The target is an XRE-family helix-turn-helix transcriptional regulator from Bacillota: MSNEVSKILGEVIKKARIKKSLTQQELSEKVNISRNFISDIERGRYTPSTENLILLAKTLEIDLNLLKNDGNTI

The starting design was a 72-residue minibinder: SPFLRELRRFLLRVLDGELSPAEVERRARRFVARLEENAREAARRPGGEEEAREYREFIVLMSYLIARARAQ

Predicted complex (target, then binder):
Amino acid sequence: MSNEVSKILGEVIKKARIKKSLTQQELSEKVNISRNFISDIERGRYTPSTENLILLAKTLEIDLNLLKNDGNTI
Amino acid sequence: SPFLRELRRFLLRVLDGELSPAEVERRARRFVARLEENAREAARRPGGEEEAREYREFIVLMSYLIARARAQ
């Protein structure tokens, strides 16, 4: 059953991936999860295991650490 | 579900950088408490363990956000 939880998780993961400018293939390589599973997760068809959710969160959120953009944006 | 819509809105604001680290931690901790209650309630129902597991996935994500916010 596709449900609201799976859809919310997928939307968040997809937005985080796009913010990092990663393709699904590039993300799959970083977390060692097949691209098809990432696609299913992002579309809300599959809720990731706890292990995979932690890997995705670390990969997508760690690099969003906001090093201050104090005049370096050119 | 009003709860899940609220959770979605919070997560999107986090990704967009709209909340200070202190506010992220404060709200994420509140969400953990509500998610834990929802998971317990779901687990009590026949066939509710899959729903409970899904709420626990959000608790994992909230715990990660709390840890990240505290490091900032």

The site was mostly helical. Binder helix 1 lay along the target from E4 to K19, while helix 3 reached from target V5, I8 and L9 across to target T50 through K58. All structures and binding effects here were computed, not measured.

## Round 1: L15K, F58Y, L61Y

Binder L15 touched target V12 and K19, binder F58 sat against target V5, I8 and L9, and binder L61 grazed target L9, L53 and A57. Together the changes were a large predicted loss for binding. No reliable pose emerged, perhaps because polar groups now faced a greasy surface.

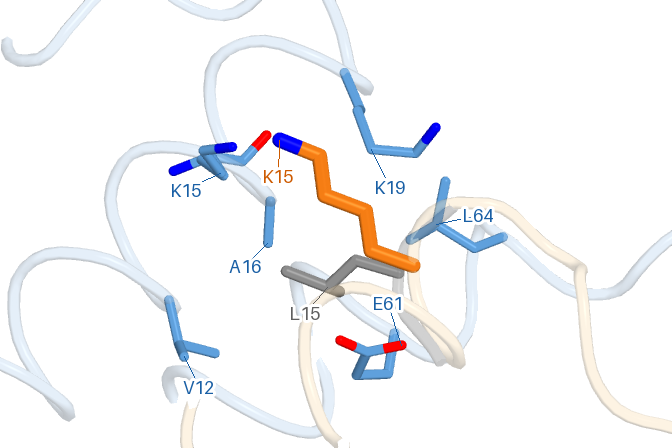
L15K overlaid on the earlier pose, with the old side chain gray, the new one orange, and target residues including V12 and K19 blue. These views use one predicted model apiece and draw its polar contacts as dashes; the text counts only contacts that most of the models share.

## Round 2: F58D, V60M, R68H

Near binder F58, V60 rested on target T50, L53 and I54, while binder R68 brushed target E61 and L64. According to the prediction, the changes made the binder much worse at holding the target. Its placement became uncertain, and burying aspartate's charge was a plausible cause.

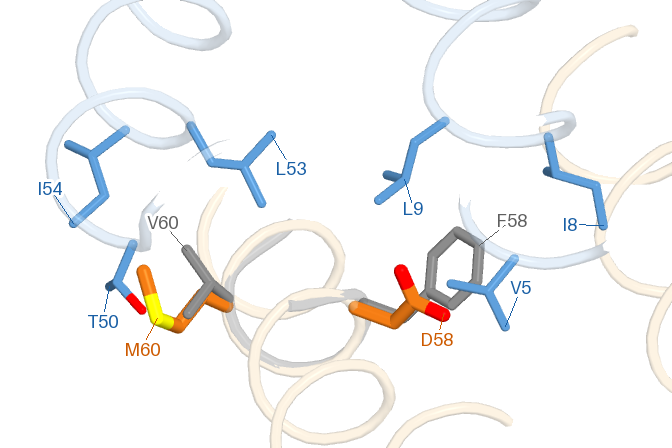
F58D and V60M overlaid on the earlier pose, with target V5, I8, L9, T50, L53 and I54.

## Round 3: R8Y, R53L, E57S

Binder R8 formed a salt bridge with target E11, binder R53 skimmed target T47 and P48, and binder E57 hydrogen-bonded to target T50. The variant's predicted affinity sank far below that of the current lead, still the starting design. Without a dependable pose, contacts could not assign the blame.

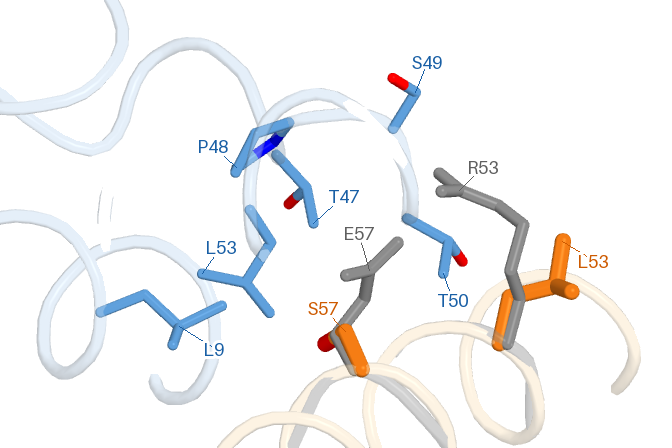
E57S and R53L overlaid on the earlier pose, with target T47, P48 and T50.

## Round 4: F58Y

This change alone added a hydroxyl to the binder ring lying on target V5, I8 and L9. It was a large computed loss and left no trustworthy pose. That nonpolar patch probably offered the hydroxyl neither room nor a partner, which could also account for round 1.

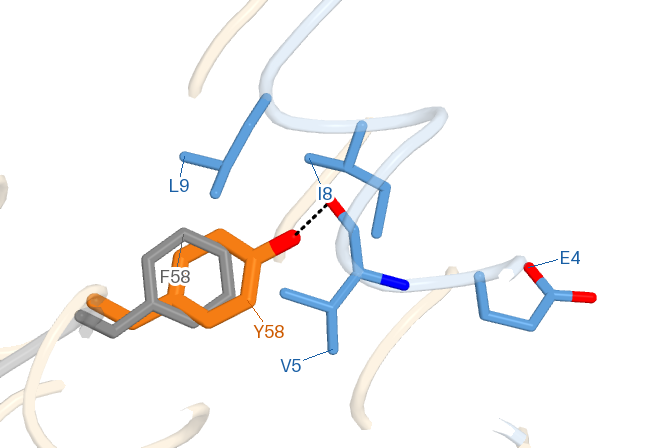
F58Y with target V5, I8 and L9.

## Round 5: E57S

Besides hydrogen-bonding to target T50, binder E57 leaned on target T47 and L53. Serine was predicted to make the binder far better at holding the target, and this variant became the current lead. Binder S57 only grazed target L9, T47, P48 and L53. Fitting glutamate there and stripping away its water may have cost more than its hydrogen bonds repaid. In hindsight, round 3's loss probably involved R8Y, R53L or both.

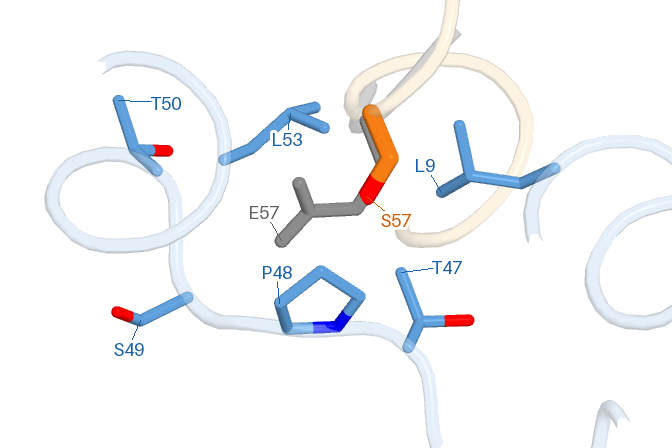
E57S with target T47, T50 and L53.

## Round 6: V14T

Binder V14 lightly touched target I62 and N65. With threonine, modelled affinity fell below the current lead's. Binder T14 kept no lasting target contact. The two side chains have similar shapes, so added polarity was the likelier problem.

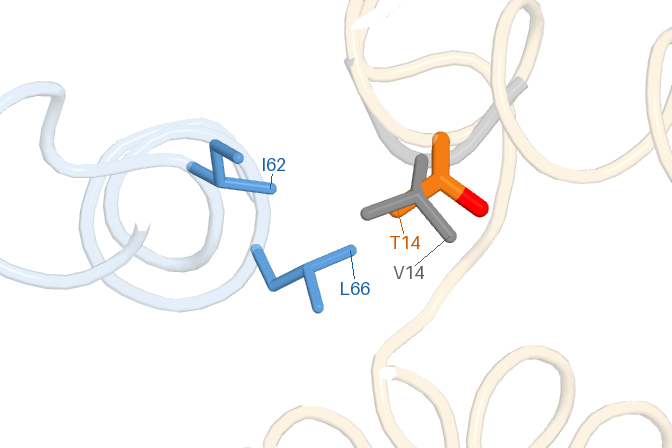
V14T with target I62 and L66.

## Round 7: E54D

Binder E54 hydrogen-bonded to target N3 and S6 and rested on target V5. Shortening it was about binding-neutral in the prediction. Binder D54 met target S2 and V5 and hydrogen-bonded to target T47, apparently an even trade of polar partners.

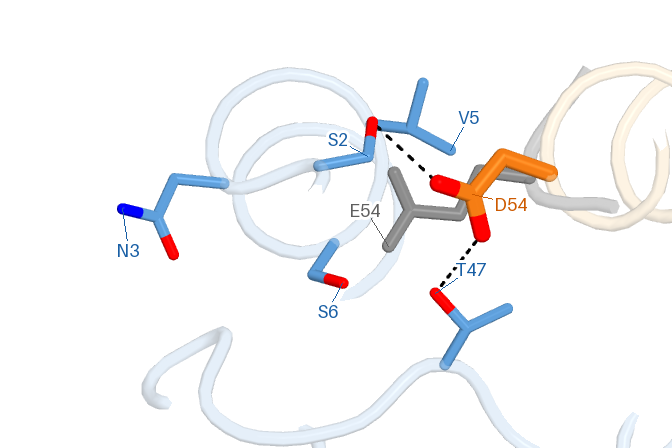
E54D with target S2, N3, V5, S6 and T47.

## Round 8: L12F, P21A, E54Q

Binder L12 lay against target K15, binder P21 brushed target L66, and binder E54 bonded to target N3 and S6. According to the prediction, the changes improved the binder's hold, and all were carried forward. Binder F12 spread over target E11, V12 and K15, binder A21 had no stable contact, and binder Q54 kept the bond to target N3. Binder L4 also reached target I8. The ring's broader coverage may have helped, but no change was isolated.

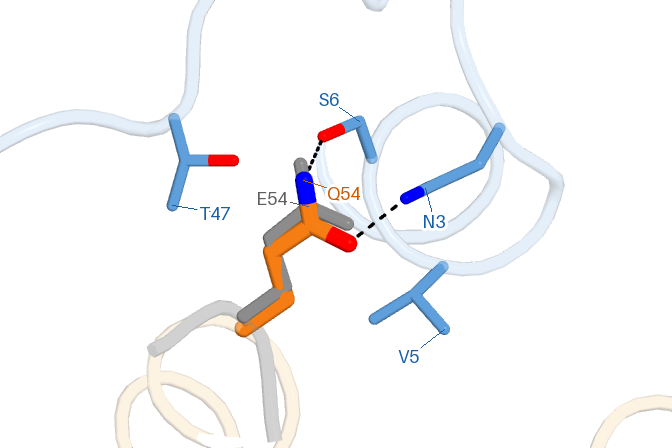
E54Q with target N3, V5 and S6.

## Round 9: Q54I

Binder Q54 hydrogen-bonded to target N3 and touched target V5. The Q54I variant's expected affinity stayed roughly level with the current lead's, and glutamine remained. Isoleucine nestled against target V5, S6 and T47, perhaps offsetting the lost bond with extra packing.

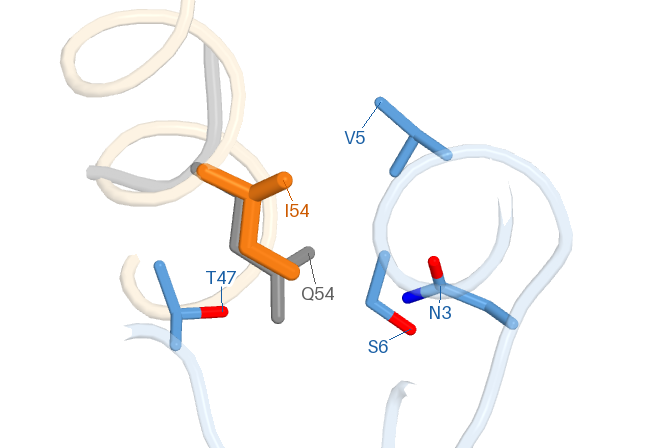
Q54I with target N3, V5, S6 and T47.

## Round 10: R8K, S57I, L65E

Binder R8 lay on target I8, binder S57 skimmed target T47, P48 and L53, and binder L65 touched target D63. The combination was a large predicted loss. Binder K8 paired with target E11 and binder I57 pressed on target T47 and L53, but the pose moved and binder Y64 lost its hydrogen bond to target D63. Bulk at binder position 57, or repulsion between binder E65 and target D63, could have been responsible.

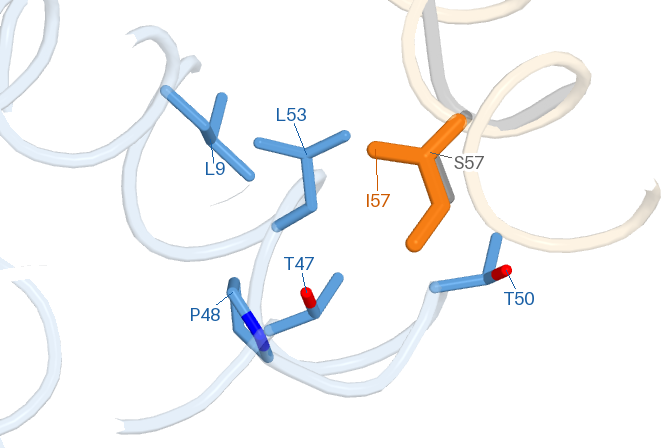
S57I with target T47 and L53, the old binder overlaid on the new pose.

## Round 11: L4Q, D16E, Y64W

Binder L4 touched target E4, V5 and I8, and binder D16 paired with target K15. Binder Y64 covered target I54, A57 and K58 while hydrogen-bonding to target D63. The changes left the binder much worse at holding the target, as modelled. Binder E16 kept its salt bridge and Q4 bonded to the backbone of target M1, but the binder shifted. Its W64 lay on target A57 and E61, and its R68 lost a salt bridge to target D63. Possibly the larger ring could not fit tyrosine's place.

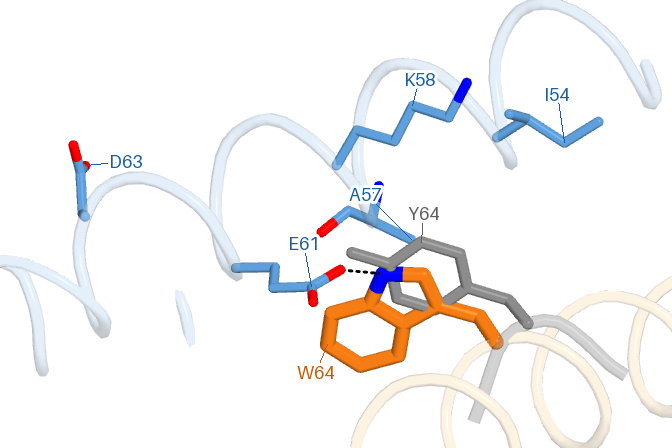
Y64W with target A57, E61 and D63.

## Round 12: Q72Y

The binder's terminal Q72 rested on target L67. Computed affinity stayed about level with the current lead's, so the change was not kept. Tyrosine touched the same residue, suggesting that a ring added little at this chain end.

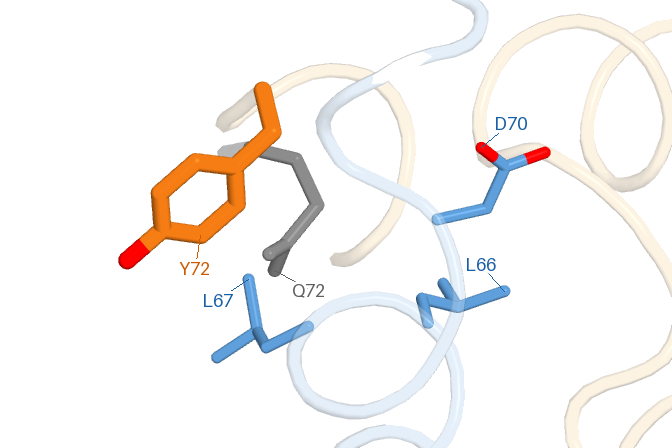
Q72Y with target L66, L67 and D70.

## Round 13: L61E

Binder L61 made only glancing contact with target L9, L53, A57 and I62. L61E was a large predicted loss for binding, with no credible pose. Even a lightly touching residue can sit in nonpolar surroundings, where a charge was probably costly to bury.

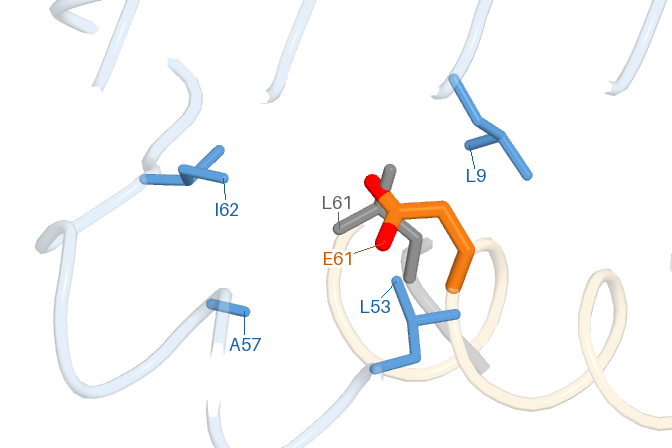
L61E with target L9, L53, A57 and I62.

## Round 14: L19R, V24I, Y64E

Binder L19 and V24 brushed target L66, while binder Y64 spanned target I54, A57, K58 and D63. According to the prediction, the changes greatly weakened the binder's hold. Binder R19 grazed target L67 and binder I24 met target L64 and L67, but binder E64 retained only target K58. Losing the ring plausibly outweighed the new packing.

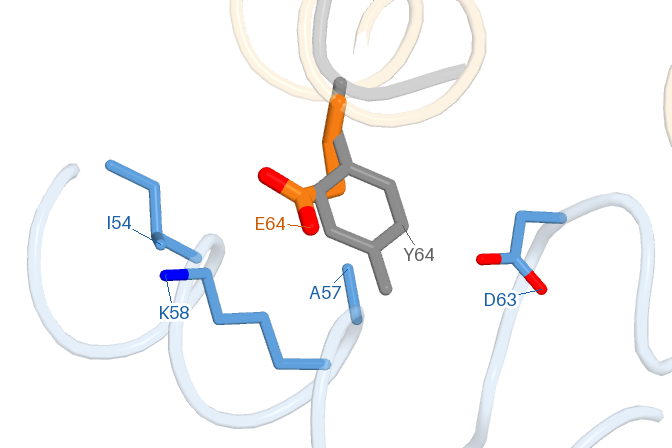
Y64E with target I54, A57, K58 and D63.

## Round 15: D16R, Q54K, Y55V

Binder D16 paired with target K15, binder Q54 bonded to target N3, and binder Y55 touched target V5. Predicted affinity stayed near that of the current lead, which was retained. The salt bridge vanished and binder V55 scarcely reached target V5, while binder K54 and E51 picked up target S2. The lost contacts seemed either dispensable or compensated.

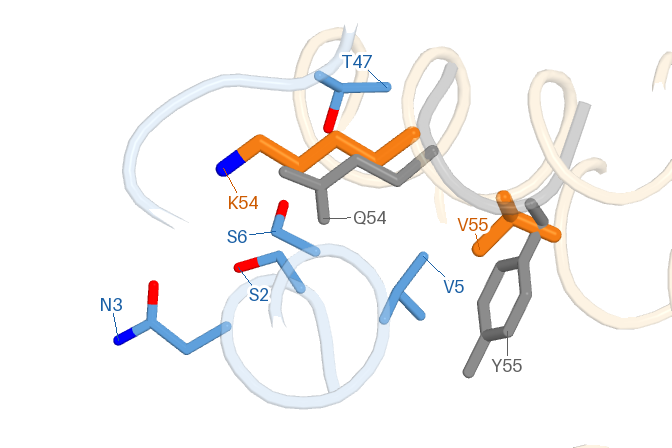
Q54K and Y55V with target S2, N3 and V5.

## Round 16: L15I

Binder L15 sat among target V12, K15, A16 and I62, with a backbone hydrogen bond to target N65. L15I was a predicted gain for binding and joined the current lead. Isoleucine kept those contacts and added target K19, although binder L4 slipped off target I8. Branching nearer the backbone may have suited this surface better.

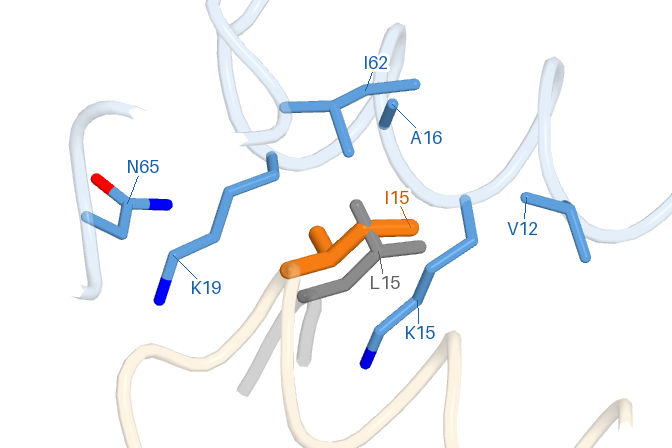
L15I with target V12, K15, A16, K19 and I62.

## Round 17: F12N, E51R, Y64H

Binder F12 covered target E11, V12 and K15, binder E51 skimmed target N3 and V5, and binder Y64 reached from target I54 to D63. The modelled binder became far worse at holding the target. Binder N12 kept only target K15, binder R51 met target M1, and binder H64 lost target I54 and D63. Smaller side chains at both aromatic positions probably left too little packing.

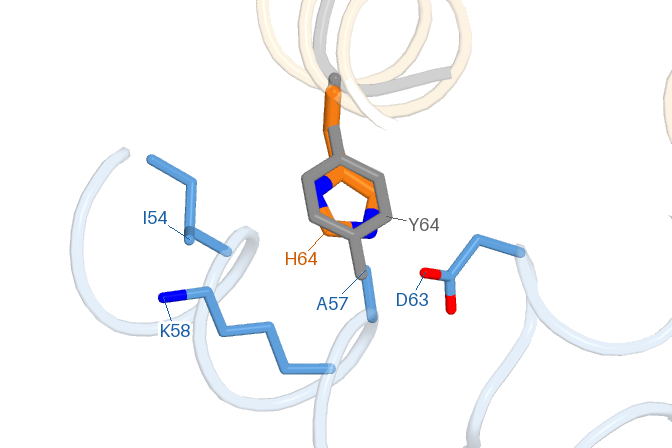
Y64H with target I54, A57, K58 and D63.

## Round 18: I15W, F58V, Q72L

Binder I15 sat among target V12, K15, A16, K19 and I62, binder F58 on target V5, I8 and L9, and binder Q72 on target L67. Expected affinity dropped far below the current lead's. Binder L72 added target L66, but binder W15 lost target V12 despite a new backbone bond to target K19, and binder V58 reached only target L9. Poorer coverage of that target helix was the likely cost.

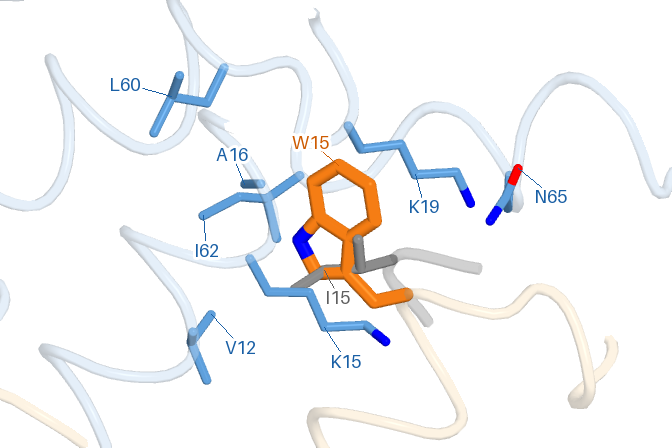
I15W with target V12, K15, A16, K19 and I62.

## The final design and its lessons

The best design came from round 16, carried L12F, L15I, P21A, E54Q and E57S, and was predicted to bind far better than the start: SPFLRELRRFLFRVIDGELSAAEVERRARRFVARLEENAREAARRPGGEEEARQYRSFIVLMSYLIARARAQ

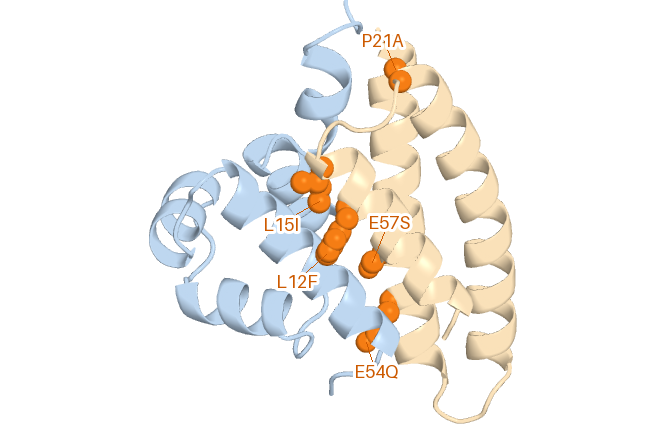
The final complex, with the target pale blue, the binder pale orange and side chains that differ from the start as orange spheres.

The predictions favored nonpolar coverage of the target's first helix: binder F58 on target V5, I8 and L9, and binder F12 and I15 around target V12. They also favored a small serine at binder position 57, even at the price of hydrogen bonds. Binder Y64 combined ring packing with a bond to target D63, and every replacement fared badly, though always alongside other changes. Binder position 54 tolerated varied chemistry, and position 72 accepted a ring.

The changes to avoid, by these predictions, were a hydroxyl on binder F58, a negative charge at binder position 61, added polarity at binder position 14 and, less certainly, smaller side chains in place of the binder's aromatic F12, F58 and Y64.